The target was the quinol monooxygenase YgiN from the Rhizobium/Agrobacterium group, or possibly one domain of it. The site was a patch where helices lie beside β-strands, with hydrophobic side chains flanked by glutamates. The binder was a 125-residue nanobody.

Target sequence: MSRPYKFIITIELRLETRDEILARAPEVQAATRAEPGCLAYDFFTCTNDPDRLVFVESWKDEAAHAFHMEQDHTKRFIAFHEQFHRSLTFETINAEA

Starting nanobody: QVQLQESGGGTVQPGGSLKLSCSAAPESGRRPISMGWFRQAPGQEREFVAGINFLLYKTYYADSVKGRFTISRDNAMNAVYLQMNSVKAEDTAVYYCAASLRYRSKLRADDADYWGQGTQVTVSS

All structures and effects on binding were computed, and none was measured. Residues are numbered sequentially along each chain, without an antibody numbering scheme.

In the starting model, the nanobody's CDR1 lay along the target strand from L88 to T92. CDR2 reached the target's F90 and the helix bearing E62, H65, A66 and M69, while CDR3 lay near the target's E82 and H85. Each design was built on the best one so far, called the baseline, and compared with it. Mutations always refer to the nanobody.

## Design 1: S105R

S105, in CDR3, had no lasting contact with the target. Our calculations indicated that S105R favored complex formation, and this design became the baseline. R105 formed a salt bridge with the target's E82. The long, positively charged side chain probably reached a carboxylate that serine was too short to engage.

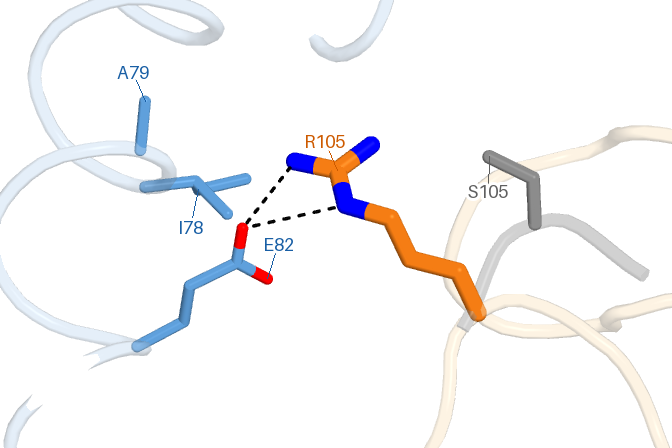
S105R near the target's I78, A79 and E82, with the old side chain in gray, the new one in orange and target residues in blue. In every panel, a dashed line is a polar contact in that particular model; the text follows the consensus of the predictions, so the two can differ.

## Design 2: L55G

L55, in CDR2, rested against the target's I9 and F90. When the L55G variant was assessed against the baseline, its predicted binding was judged far worse, and it was discarded. No reliable bound arrangement emerged. Glycine removes the side chain and loosens the backbone, so the loop probably lost a hydrophobic anchor.

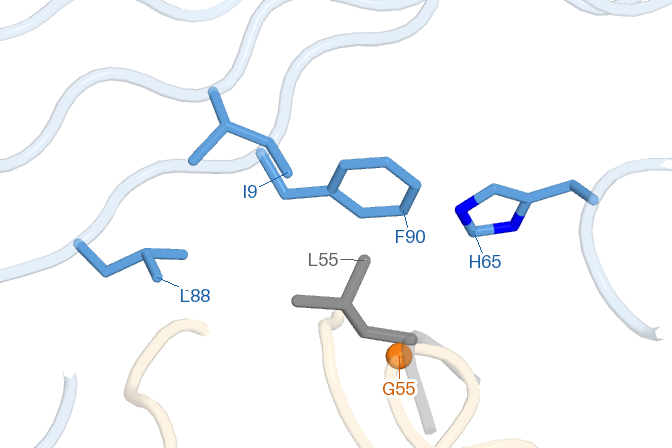
L55G, laid onto the baseline's pose, with the target's I9, H65, L88 and F90.

## Design 3: L101M and R105N

In CDR3, L101 only grazed the target's L88, while R105 paired with the target's E82. In silico, the double variant's affinity declined relative to the baseline, which was retained. M101 remained marginal, and N105 found no stable partner. Loss of the salt bridge was the likelier cause, in keeping with design 1, although the two mutations were not separated.

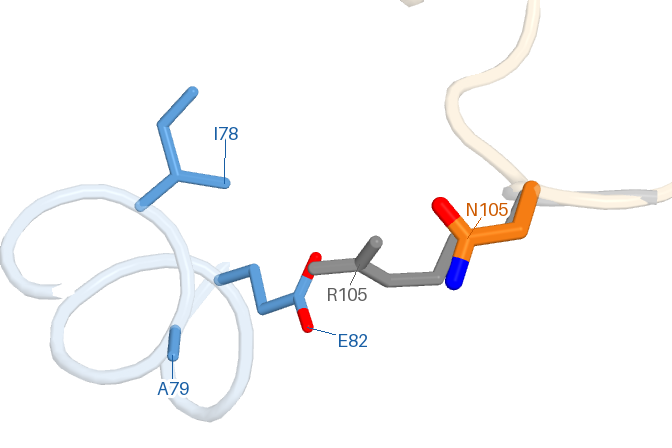
R105N beside the target's I78, A79 and E82.

## Design 4: L55F and R105Y

These mutations placed aromatic rings where L55 had met the target's I9 and F90 and where R105 had bridged to its E82. The calculations indicated that the pair strongly disfavored complex formation, so neither was kept. The complex could not be modelled with confidence. Phenylalanine may have fitted poorly in leucine's place, and tyrosine lacks arginine's charge, but the blame could not be divided.

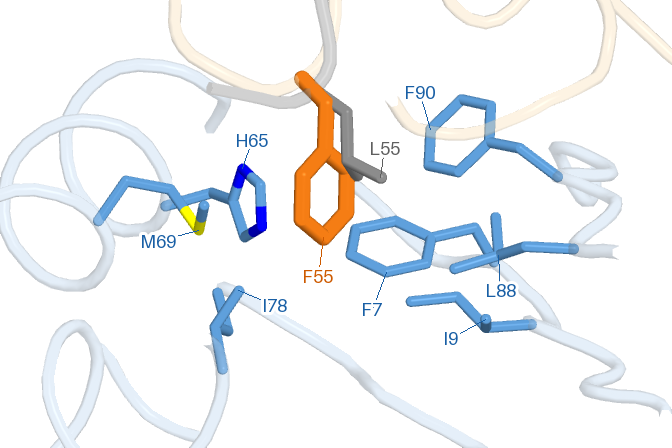
L55F among the target's F7, I9, H65, M69, I78, L88 and F90.

## Design 5: R31Q

R31, in CDR1, made a backbone-to-backbone hydrogen bond with the target's F90 and lay against F90 and T92. The R31Q variant's predicted binding was judged about equivalent, and the baseline stayed unchanged. Q31 preserved these contacts and added a hydrogen bond to T92. Positive charge therefore seemed unnecessary here, and the added bond brought no evident benefit.

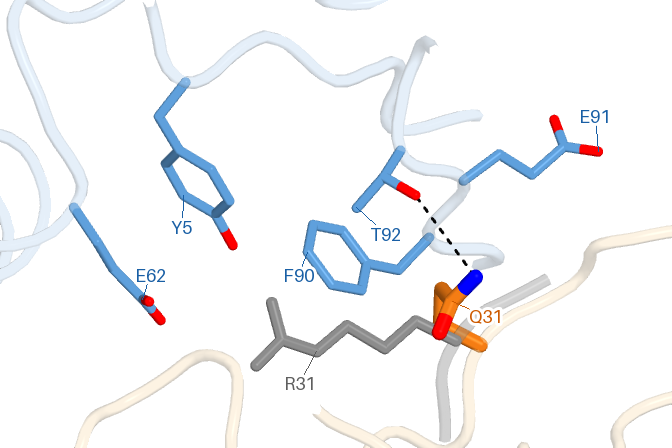
R31Q with the target's Y5, E62, F90, E91 and T92.

## Design 6: L55K and Y57F

Both mutations fell in CDR2. L55 contacted the target's I9 and F90, while Y57 lay across its E62, H65, A66 and M69 and hydrogen-bonded to H65. In silico, affinity fell far below that of the baseline, and the pair was dropped. The prediction gave no dependable pose. Lysine would bring a charge into a hydrophobic contact, and phenylalanine lacks tyrosine's hydroxyl. Either could have mattered, so this design did not establish whether the hydroxyl was needed.

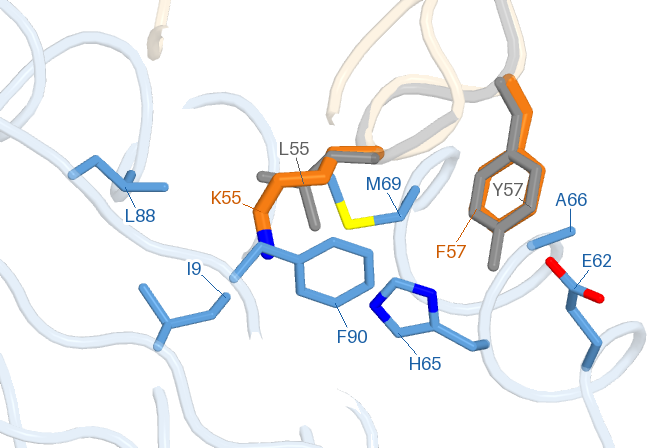
Y57F and L55K, laid onto the baseline's pose, with the target's I9, E62, H65, A66, M69, L88 and F90.

## Design 7: R30G and Y57P

R30, in CDR1, touched the target's T89 and E91, and Y57 covered the helix around the target's H65. Our calculations indicated that these mutations together weighed heavily against complex formation, and neither was adopted. The nanobody could not be placed reliably. Both mutations remove a large side chain and alter backbone flexibility, which may have disturbed both loops at once.

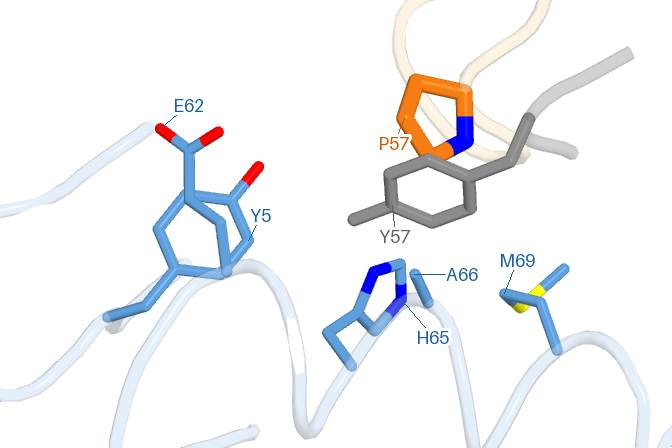
Y57P with the target's Y5, E62, H65, A66 and M69.

## Design 8: Y103L

Y103, in CDR3, contacted the target's E82, H85 and L88 and hydrogen-bonded to E82. Set against the baseline, the Y103L variant was predicted to bind worse, so tyrosine stayed. L103 kept only the contact with L88. Hydrophobicity alone appeared insufficient, since leucine has neither a broad ring to span this surface nor a donor for the glutamate.

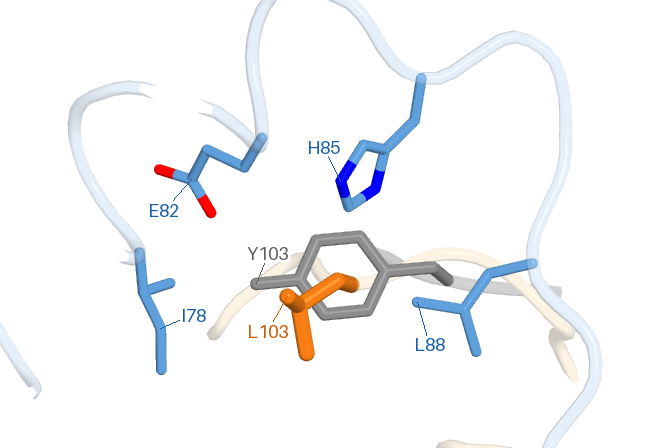
Y103L beside the target's I78, E82, H85 and L88.

## Design 9: R31I and Y57R

R31 lay along the target's F90 and T92, and Y57 lay on its helix from E62 to M69. The double variant's computed affinity declined sharply, and it was set aside. I31 kept the backbone bond and packing with F90 but lost T92. R57 formed a salt bridge with E62 and still touched H65, A66 and M69, though without the hydrogen bond to H65. The nanobody's L55 also gained contact with the target's L88, and its L56 with M69 and I78. These additions may have reflected a shifted loop more than a better fit, but neither mutation was tested alone.

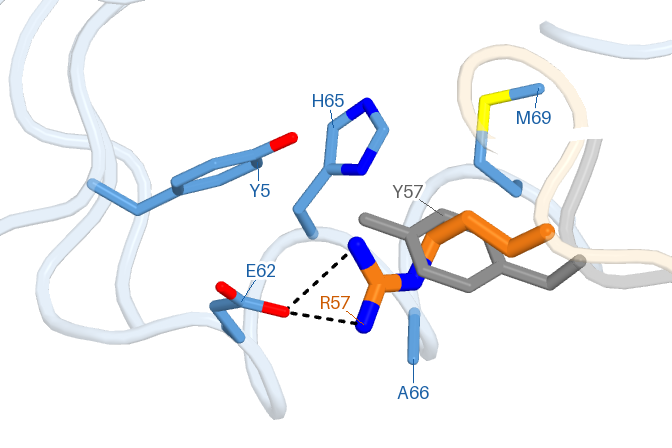
Y57R with the target's Y5, E62, H65, A66 and M69.

## Design 10: L101F and Y103W

L101 sat at the fringe of the target's L88, while Y103 engaged its E82, H85 and L88. The calculations indicated that the two mutations favored complex formation, and both entered the new baseline. W103 retained tyrosine's contacts, including a hydrogen bond to E82, and also reached the target's I78. F101 still only brushed L88. The larger indole ring, with its NH donor, offered a plausible explanation, although a contribution from F101 could not be excluded.

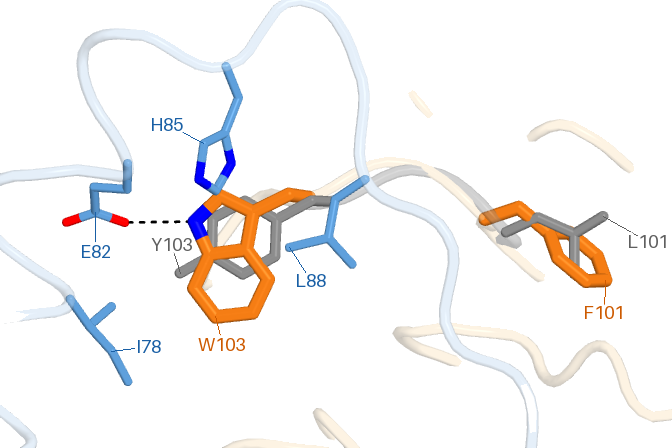
Y103W and L101F with the target's I78, E82, H85 and L88.

## Design 11: G29S and K58E

G29, in CDR1, hydrogen-bonded through its backbone to the target's T92, and K58, in CDR2, formed a salt bridge with the target's E70. The variant's predicted binding was judged comparable to the baseline's, and it was not carried forward. S29 kept the backbone pairing with T92 and gained a hydrogen bond to E91. E58 had no settled contact, and W103 lost its contact with I78. Gains and losses may have cancelled, or these interactions may simply have contributed little.

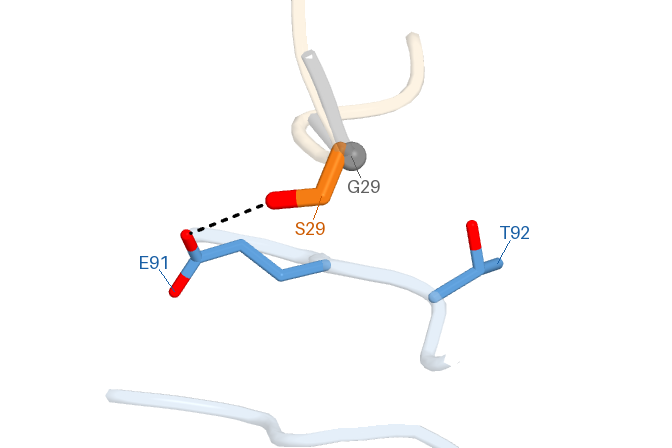
G29S beside the target's E91 and T92.

## Design 12: Y57S

Y57 spanned the target's E62, H65, A66 and M69. In silico, the Y57S variant's affinity dropped far below the baseline's, and tyrosine was retained. S57 still hydrogen-bonded to H65 but packed only against A66. Elsewhere, L55 gained contact with the target's L88, and G29 lost a hydrogen bond to T92. A hydroxyl without the ring apparently could not cover enough of the helix.

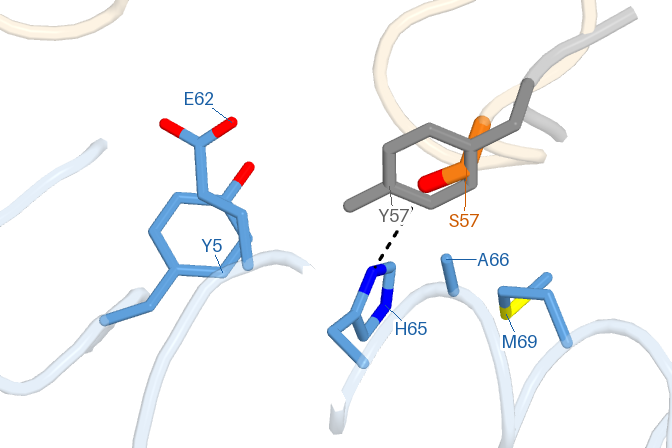
Y57S with the target's Y5, E62, H65, A66 and M69.

## Design 13: R31G

R31 paired its backbone with the target's F90 and leaned on F90 and T92. Our calculations indicated that R31G disfavored complex formation, so the baseline stood. G31 lost the backbone bond and scarcely met F90. The nanobody's I33 also lost contact with F90, and its L55 with I9. Since glutamine and isoleucine had both preserved the backbone bond, a side chain here probably helped hold the loop against the strand.

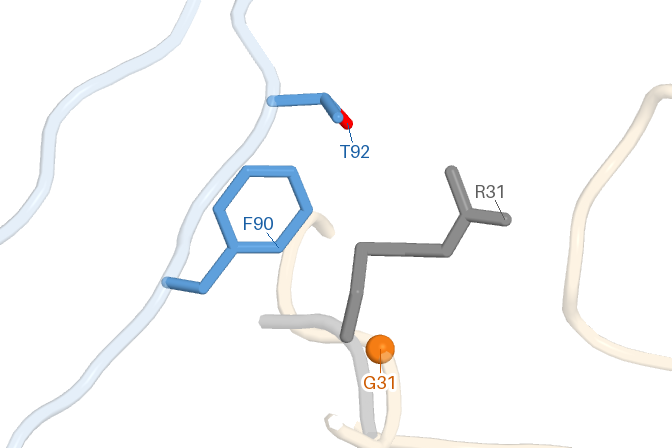
R31G beside the target's F90 and T92.

## Design 14: Y57V and R105E

Y57 covered the helix around the target's H65, and R105 paired with the target's E82. Compared with the baseline, this variant was predicted to bind far worse and was discarded. No trustworthy model of the complex was obtained. Valine would cover less of the helix, and glutamate would be expected to repel E82, so both may have contributed.

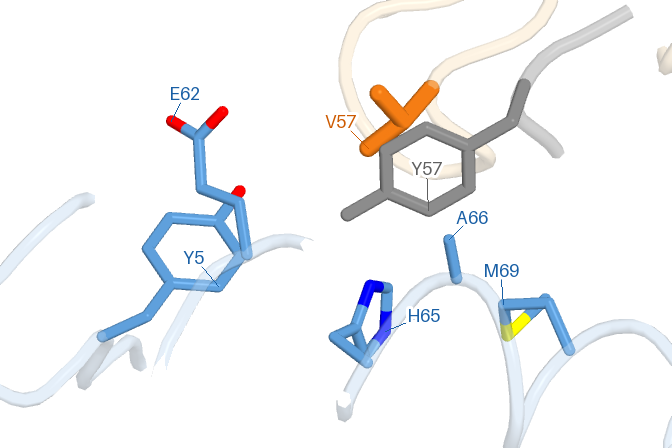
Y57V with the target's Y5, E62, H65, A66 and M69.

## Design 15: Y57L

Y57 combined packing along the target's helix with a hydrogen bond to H65. The Y57L variant's computed affinity declined steeply, leaving the baseline in place. L57 touched H65, A66 and M69 but lost both the E62 contact and the hydrogen bond. The nanobody's L55 and L56 gained contacts with the target's L88 and I78, respectively, while its K58 approached the like-charged K75 of the target. Together with design 12, this suggested that the site rewarded tyrosine's combination of reach, flat surface and hydrogen bonding.

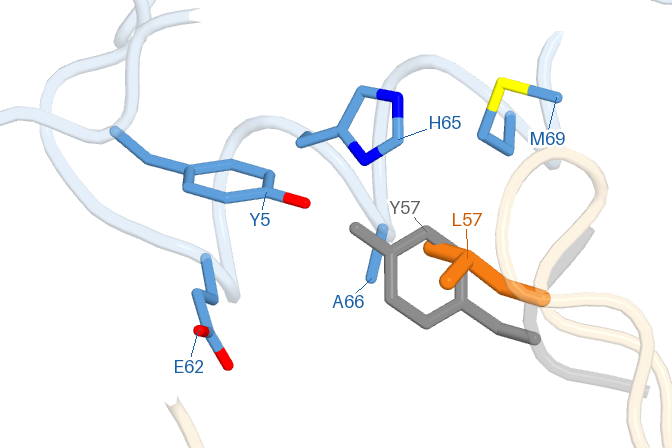
Y57L with the target's Y5, E62, H65, A66 and M69.

## Design 16: W103R

W103 lay against the target's I78, E82, H85 and L88 and hydrogen-bonded to E82. The calculations indicated that W103R strongly disfavored complex formation, and tryptophan was kept. The bound position could not be predicted reliably. Arginine could in principle pair with E82, but it probably could not replace an aromatic ring on this partly hydrophobic surface.

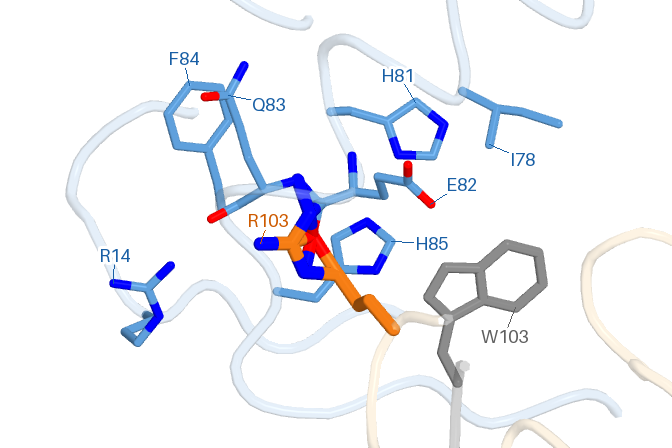
W103R with the target's R14, I78, H81, E82, Q83, F84 and H85.

## The resulting design

The best design overall was design 10, which carried L101F, Y103W and S105R, all in CDR3. Its predicted binding was far better than that of the starting nanobody, although confidence in the modelled interface was moderate.

Final nanobody: QVQLQESGGGTVQPGGSLKLSCSAAPESGRRPISMGWFRQAPGQEREFVAGINFLLYKTYYADSVKGRFTISRDNAMNAVYLQMNSVKAEDTAVYYCAASFRWRRKLRADDADYWGQGTQVTVSS

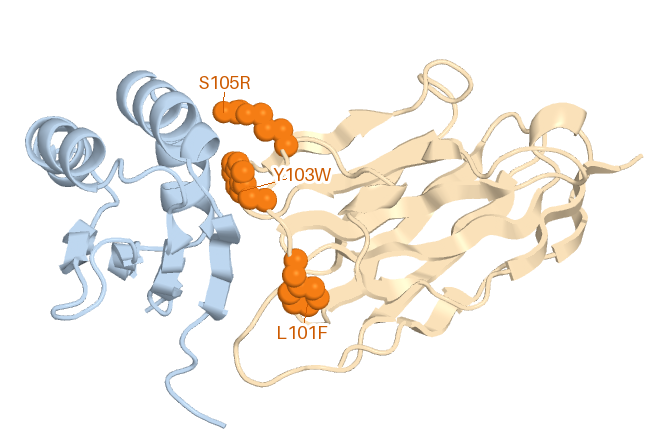
The final complex, with the target in pale blue, the nanobody in pale orange and side chains that differ from the start as orange spheres.

The predictions favored a binder that engaged the target's strands and both helices together. At the strand bearing the target's F90 and T92, they favored backbone pairing supported by a side chain at nanobody position 31, where arginine and glutamine served about equally. They favored leucine at 55 against the target's I9 and F90, and tyrosine at 57 across its E62, H65, A66 and M69. Around the target's E82, they favored a large aromatic hydrogen-bond donor at 103, with tryptophan alongside F101 faring best, and arginine at 105 for a salt bridge. The final model also paired the nanobody's K58 with E70 and its framework R73 with E62, but K58 appeared replaceable in design 11, and R73 was never varied.

The predictions argued against glycine at 31 or 55, and against leucine or arginine at 103. Every design that replaced L55, Y57 or R105 was predicted to bind worse, though many carried a second mutation. In these models, new contacts did not make up for the loss of a well-fitted aromatic side chain.